# Varying a nanobody against a PucR family regulator

The target is a PucR family transcriptional regulator from Tissierellia, possibly a single domain of it.

Target sequence: MENIKQKSFRKSYNKIYHLLKEPDGEELIDTLKVYLESESNSNIAAKKLFIHSNTVRYRIAKIQQICGIDLEDPMERLKIEISLKFIDLFNGESRE

Starting nanobody, numbered sequentially rather than by an antibody scheme: EVQLVESGGGLVQAGGSLRLSCVASGITISGKNMAWYRQPPGNERDWVATIYKEIPIYADSVKGRFTVSRDNAKNTLYLQMNSLEPEDTATYYCWDLKNKIWGQGTLVTVSS

Modelled complex:
């Protein structure tokens, strides 16, 4: 019963994991990360990703549809950002 | 020049097991995000499992029965399939999420 934090983390993972069903899931996740790091601004994210801003807008809309999330909600953004950071930590991109 | 080649498919009775292999050439799969999909006869391709950032994730229909793993020395991705059901009958494909490359597929037929 002392795994409440782990269960909450798994629920956030589950929303993002819907993207991993998609063949383009890595591309969608990468776009989402940069978008959130770019103040949720499609133009800024597009410059960092070297793609058109319309492509960023399309991918963000697709992410919201697939995951059933609203990235205009600050609490949902925060939960997704935390989940993405945990994925990176467990995969060694943030490890030595 | 990059290729993914699946093998290990065949005919098996319900309740049986198979291990599928996906051998990569022209790329190294170590550390790569890889997936398994399947296409039942006459139907669209369905997601089976993904290794993302070394974390395996499974479709609900196969969770607990299928296991994804890889052998970096052999540059090979595996799908261990246990407790097979007739509904698992499909052509199975491996997928490289970054390079966006499909294999040619290997057919699995599960009979009652």
């Amino acid at each position: 019963m002392e795994n409440i934090k782990q269960k909450s983390f798994r629920k956030s993972y589950n929303k993002i994991y819907h993207l991993l069903k998609e063949p383009d899931g890595e591309e969608l996740i990468d776009t989402l990360k940069v978008y959130l790091e770019s103040e949720s601004n499609s133009n800024i994210a597009a410059k960092k990703l070297f793609i058109h801003s319309n492509t960023v807008r399309y991918r963000i809309a697709k992410i919201q549809q697939i995951c059933g999330i609203d990235l205009e909600d600050p609490m949902e953004r925060l939960k997704i950002e935390i989940s993405l950071k945990f994925i990176d930590l467990f995969n060694g991109e943030s490890r030595e | 020049e990059v290729q993914l080649v699946e093998s290990g498919g065949g005919l098996v009775q319900a309740g049986g097991s198979l291990r599928l292999s996906c051998v990569a050439s022209g790329i190294t799969i170590s550390g790569k995000n890889m997936a398994w999909y399947r296409q039942p006869p006459g139907n669209e391709r369905d997601w089976v499992a993904t290794i993302y950032k070394e974390i395996p994730i499974y479709a609900d229909s196969v969770k607990g029965r299928f296991t994804v793993s890889r052998d970096n020395a052999k540059n090979t991705l595996y799908l261990q399939m246990n407790s097979l059901e007739p509904e698992d009958t499909a052509t199975y494909y491996c997928w490289d999420l970054k390079n966006k490359i499909w294999g040619q597929g290997t057919l699995v037929t599960v009979s009652s």

All structures and binding effects described here are computed predictions, not measurements.

## Design 1

With E54→Q, Y58→H and K98→H, predicted binding is essentially unchanged, so the starting nanobody remains the reference for comparison. In CDR3, H98 keeps the lysine's packing and backbone hydrogen bond to target E26 and adds a side-chain bond. In CDR2, the backbone bond to target N91 passes from binder K53 to Q54, while position 58 stays off the interface.

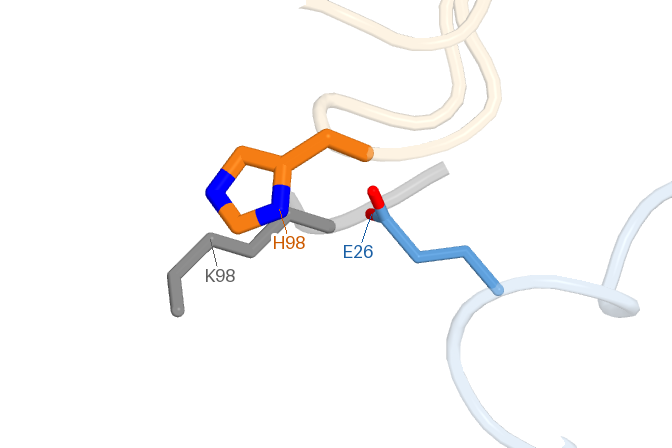
K98→H beside target E26, with the old side chain gray, the new one orange and the target blue. Each close-up shows one of several predicted models, with close polar atoms joined by dashes; only those that persist from model to model count as bonds in the text.

## Design 2

Combining N33→S, K53→L, I55→E and I57→F is predicted to be severely damaging. In the reference, N33 of CDR1 hydrogen-bonds to target E26, and binder I57 rests on target Y17 and L20. Serine may fall short and phenylalanine may crowd, but the new complex is too uncertain to tell.

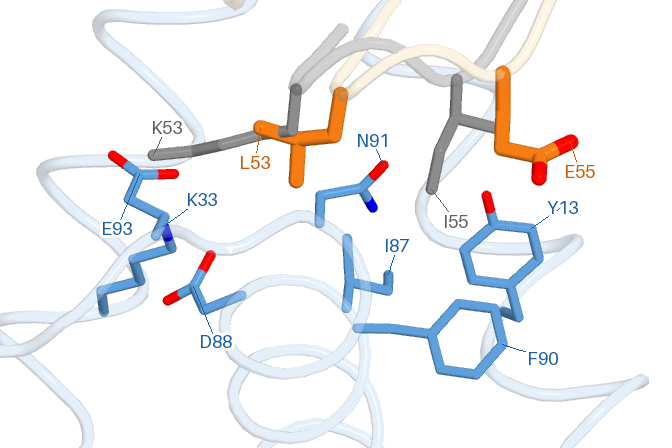
K53→L and I55→E near target Y13, K33, I87 and F90.

## Design 3

The design carrying K53→Y, I57→V and K100→L comes out far behind in the prediction. Leucine cannot reproduce the salt bridge from K100, in CDR3, to target E27, and tyrosine adds bulk where binder K53 meets target I87 and N91. Without a reliable placement, no single change can be blamed.

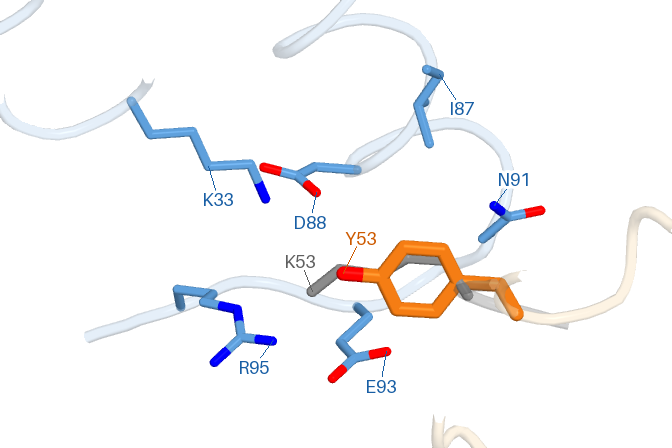
K53→Y near target K33, I87, D88 and N91.

## Design 4

Together, N33→D, Y52→F, I55→Y and L97→I are expected to reduce affinity sharply, and the binding geometry is unresolved. Aspartate would put a negative charge beside target E26, the asparagine's hydrogen-bond partner. Repulsion is plausible, though untested on its own.

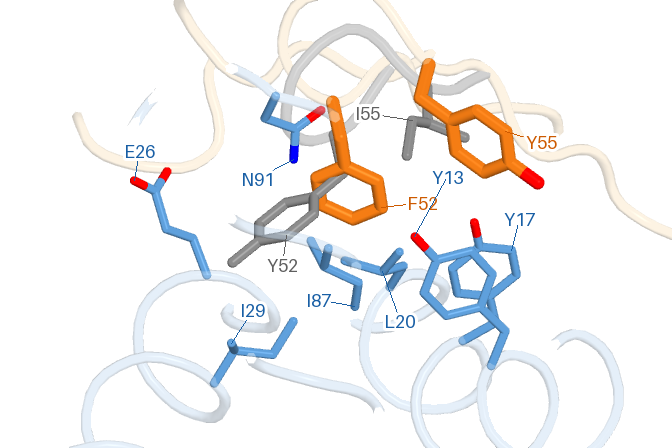
Y52→F and I55→Y, laid onto the earlier pose, near target Y13, L20, I29 and I87.

## Design 5

Y52→Q alone is expected to give a much weaker binder. The CDR2 tyrosine lies against target L20, I29 and I87, a hydrophobic patch that smaller, polar glutamine would cover poorly. That probably explains why no convincing complex forms in the model.

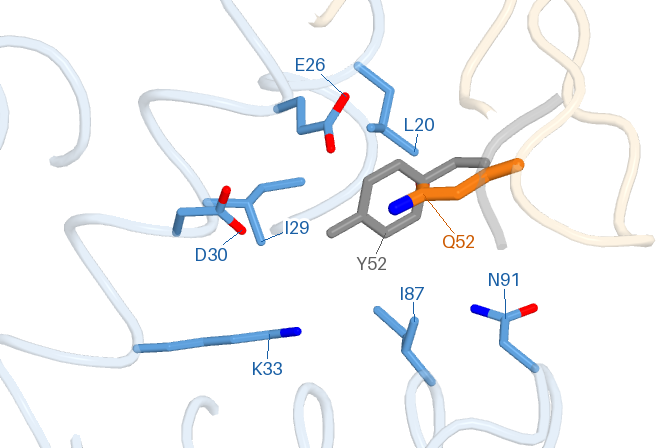
Y52→Q, laid onto the earlier pose, near target L20, I29 and I87.

## Design 6

Predicted binding is reduced by T28→D, E54→D, I55→F and I57→F. Binder T28 has no lasting contact and E54 only brushes target N91. Suspicion therefore falls on fitting the new rings near target Y13 and Y17, although their placement is uncertain.

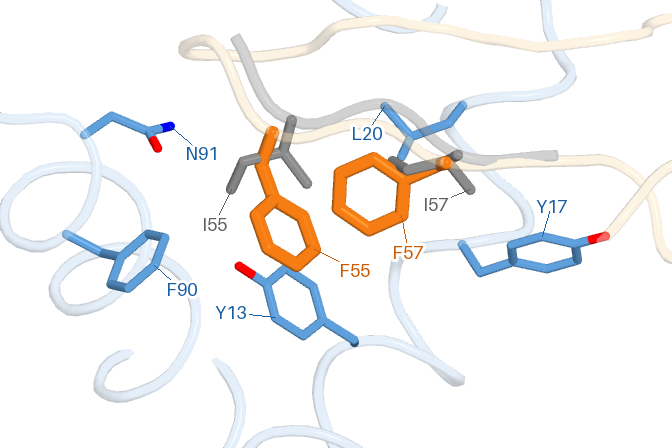
I55→F and I57→F near target Y13, Y17, L20 and F90.

## Design 7

Y52→F, I55→V and K98→R look conservative, yet the design falls far behind in the prediction. Position 52 keeps its ring for target L20, I29 and I87, and position 98 keeps its charge near target E26. With no dependable structure, the contacts do not explain the loss.

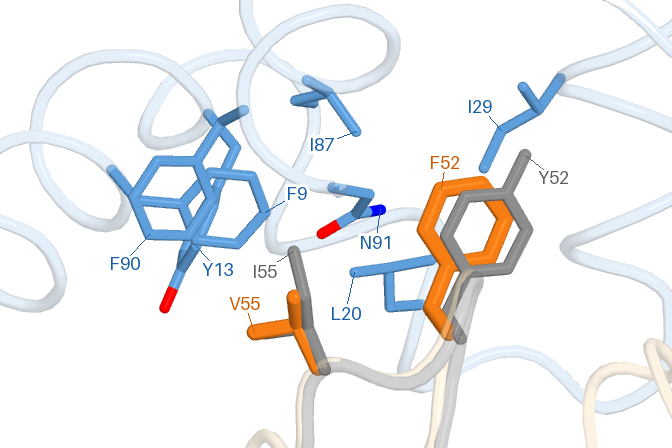
Y52→F and I55→V near target Y13, L20, I29 and I87.

## Design 8

The single change L97→R is predicted to be highly damaging, leaving the binder's position undefined. The CDR3 leucine packs against target E26, so a positive charge might seem attractive. The result suggests that this position needs nonpolar packing more than a charge partner.

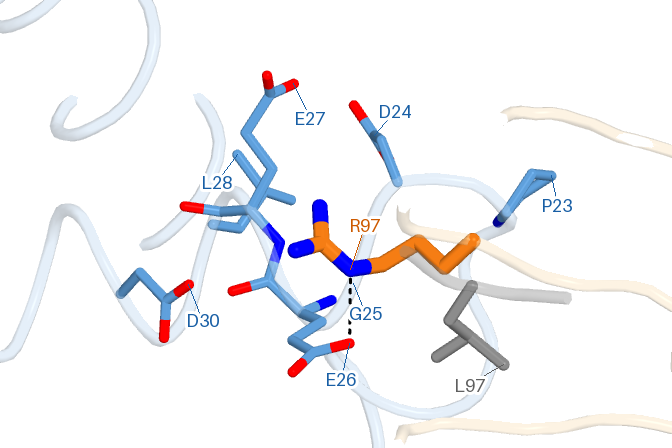
L97→R near target P23, G25, E26 and E27.

## Design 9

T50→D, I55→T, L97→K and K100→G are expected to cut affinity greatly. The binder gives up the threonine that bonds to the backbone of target L20 and the lysine that pairs with target E27, and position 97 is again charged. Any of these could contribute, as no trustworthy complex emerges.

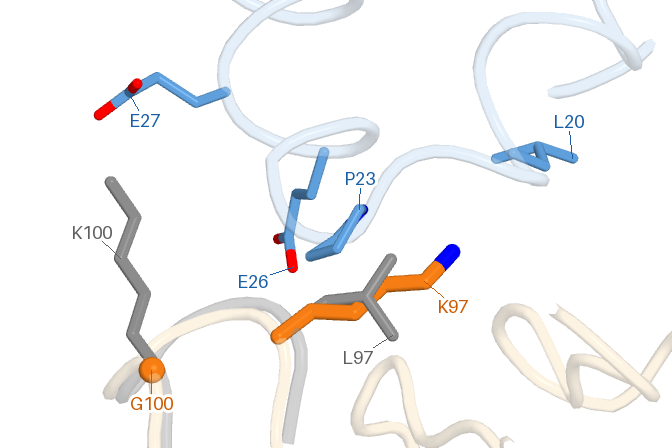
L97→K and K100→G, laid onto the earlier pose, near target P23, E26 and E27.

## Design 10

With K53→V, I55→Y, I57→L and K98→L, predicted binding is greatly reduced and the docking is unclear. Valine removes the like-charge pairing of binder K53 with target K33, but may be too short to reach target I87 and N91. Any relief from repulsion does not rescue this combination.

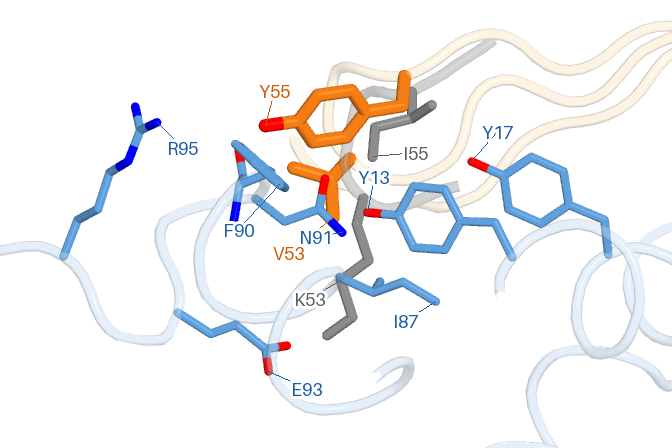
K53→V and I55→Y, laid onto the earlier pose, near target Y13, I87, F90 and N91.

## Design 11

A nanobody with Y52→F, K53→Y, E54→L and W95→A is expected to be a far weaker binder. In CDR3, W95 both packs on target P23 and hydrogen-bonds to its backbone, and an alanine side chain can replace neither role. The CDR2 changes and an unsettled pose prevent a firm attribution.

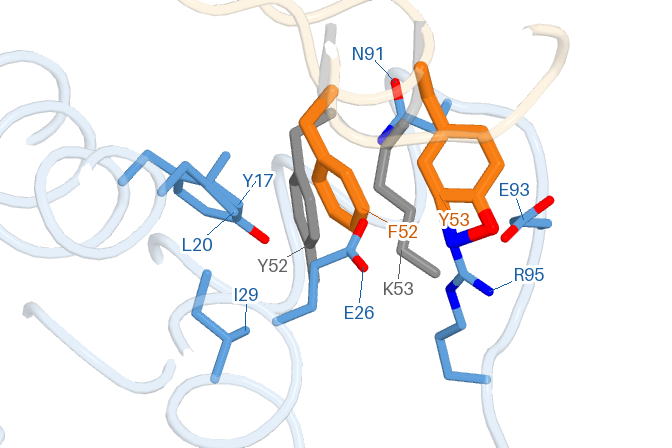
Y52→F and K53→Y near target L20, I29 and N91.

## Design 12

N33→H, K53→T and E54→N put the design far behind in the prediction. Histidine can form hydrogen bonds, but may not meet target E26 as asparagine does, and threonine lacks the lysine's reach toward target I87. The model is too unreliable to confirm either idea.

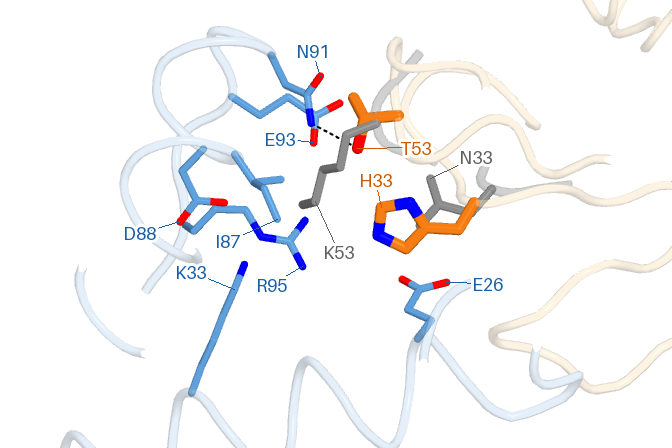
K53→T and N33→H near target E26, K33, I87 and N91.

## Design 13

The set N33→S, K53→R and L97→H is predicted to be very damaging, with no clear binding arrangement. Arginine preserves the charge at 53, but the other changes replace residues that touch target E26. Disturbing that shared site is one possible cause.

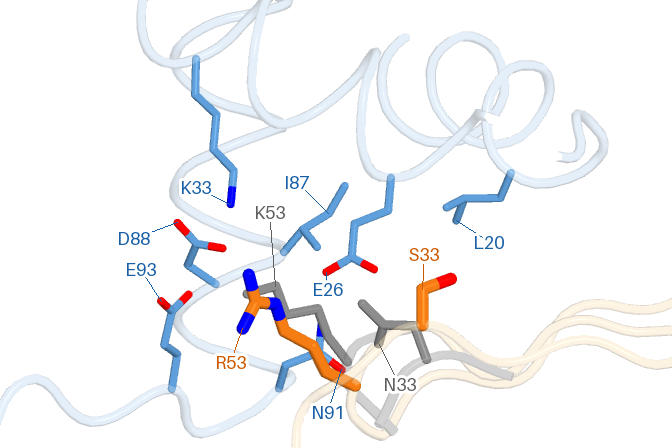
K53→R and N33→S near target E26, K33, I87 and D88.

## Design 14

I55→L, Y58→H and K98→H are expected to enhance affinity, and this design becomes the reference. Where isoleucine only grazes the target, L55 packs against target Y13 and F90 and makes a backbone bond to N91. H98 hydrogen-bonds to target E26, H58 brushes Y17, and binder K53 loses its proximity to target K33.

Both histidines also appear in design 1, with no net predicted gain. That points to leucine, whose branch farther from the backbone may fit the aromatic patch better, although design 1 also differs at position 54.

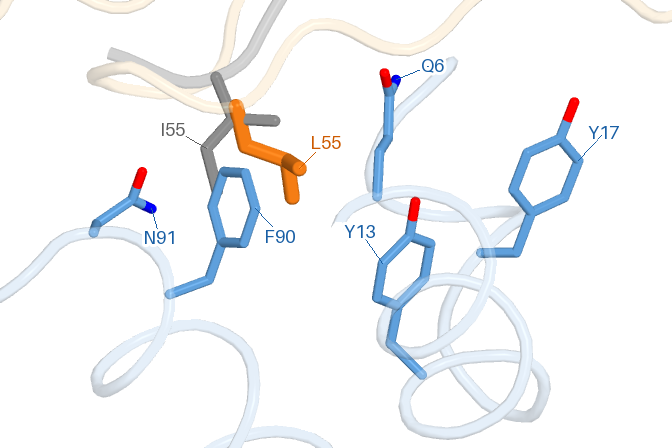
I55→L near target Y13, Y17, F90 and N91.

## Design 15

Against the new reference, predicted binding is much reduced by L55→F, L97→G and K100→A. Glycine removes the side chain that packs on target E26, alanine cannot pair with target E27, and a ring may fit less well against target Y13 and F90. The uncertain structure cannot separate these effects.

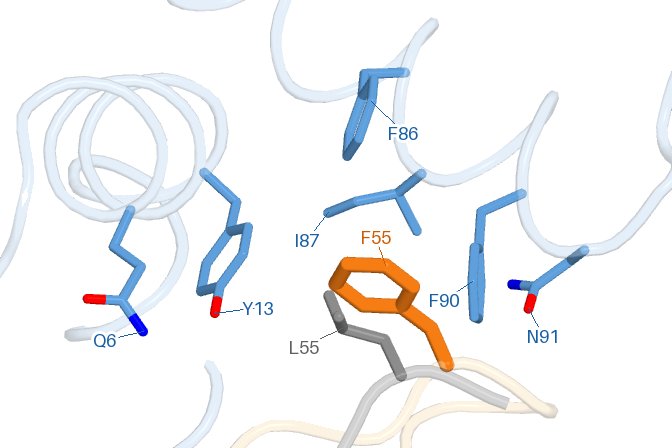
L55→F near target Y13, F90 and N91.

## Design 16

Y52→Q, L55→Y, P56→R and I57→Y are expected to make a much weaker binder, and the model finds no convincing fit. Y52→Q, damaging alone in the design 5 prediction, again removes the ring covering target L20, I29 and I87. It could account for the loss by itself.

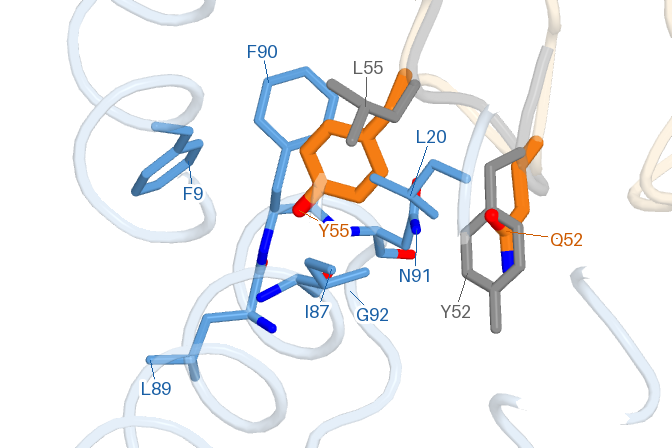
Y52→Q and L55→Y, laid onto the earlier pose, near target L20, I87, F90 and N91.

## Design 17

I57→V is predicted to be advantageous and is carried into the reference. Valine packs on target Y17 and L20 just as isoleucine does, so the contacts offer no explanation; a smaller side chain may simply sit more comfortably. The same change appears in design 3, a reminder that a poor combination can hide a useful member.

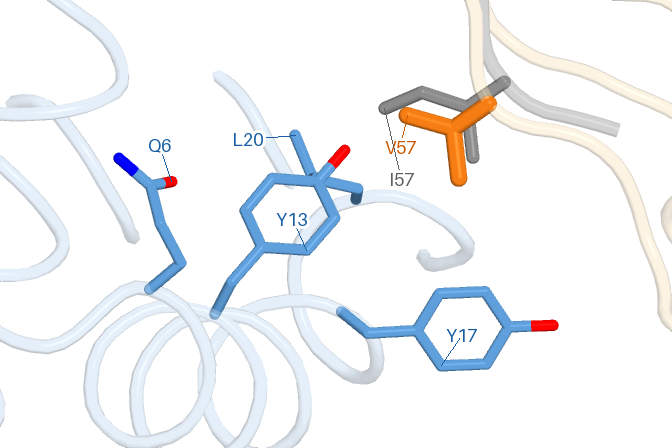
I57→V near target Y13, Y17 and L20.

## Design 18

K100→R is expected to reduce affinity and is not kept. Lysine packs against target E27 and forms a salt bridge with it, whereas arginine only skims target D24 and E27. Charge is conserved, so the geometry of the side chain appears to matter.

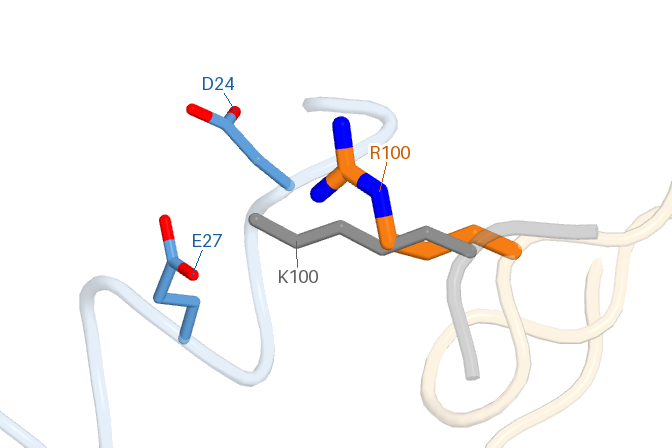
K100→R near target D24 and E27.

## Design 19

With E54→Q, P56→L, H58→I and L97→F, the design comes out ahead in the prediction and becomes the reference. F97 packs on target P23 and E26, where leucine meets G25 and E26, and rings often stack well on proline. Q54 trades a backbone bond to target N91 for packing on F90 and N91, while L56 and I58 lightly touch target Q6.

The pose shifts too. Binder Y52 reaches target E26 and W102 returns to target P23, but H98 loses its side-chain bond to E26 and K53 again nears target K33. No single change can claim the gain.

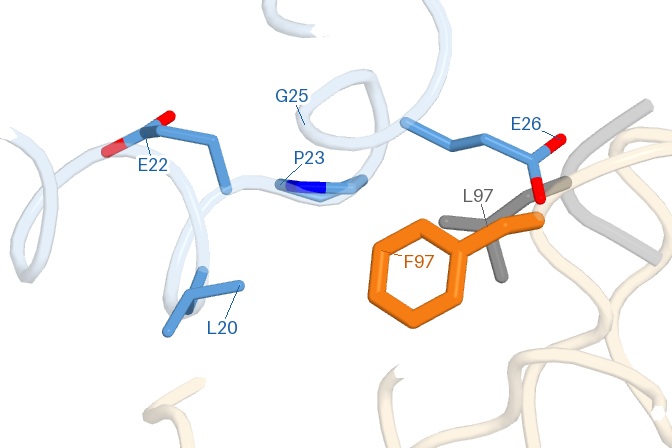
L97→F near target P23, G25 and E26.

## The final nanobody

Design 19 is the best overall. It is expected to be a far stronger binder than the start, although its interface is predicted with only moderate confidence. It carries E54→Q, I55→L, P56→L, I57→V, Y58→I, L97→F and K98→H.

Final sequence: EVQLVESGGGLVQAGGSLRLSCVASGITISGKNMAWYRQPPGNERDWVATIYKQLLVIADSVKGRFTVSRDNAKNTLYLQMNSLEPEDTATYYCWDFHNKIWGQGTLVTVSS

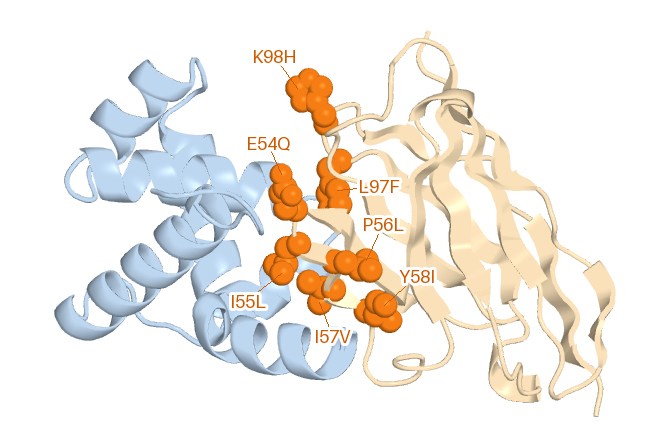
The final complex, with the target pale blue, the binder pale orange and the side chains that differ from the start as orange spheres.

## What this target wants from a binder

The predictions favor tyrosine at binder position 52, covering target L20, I29 and I87, with modest aliphatic side chains nearby: leucine at 55 against target Y13, and valine at 57 against Y13 and Y17. Around target P23 they favor aromatic residues, supplied by binder Y37, W95, F97 and W102.

Polar contacts complete the modelled interface. Binder N33 and the backbone of H98 bond to target E26, and binder T50 bonds to the backbone of target L20. Binder K100, K53 and D60 form salt bridges with target E27, D88 and R10, respectively.

The clearest changes to avoid, each predicted to be damaging alone, are glutamine at 52, arginine at 97 and arginine at 100. Replacing N33 or K53, using phenylalanine at 52, or placing rings at 55 or 57 also accompanies poor predictions, but only in combinations, so those warnings are less certain.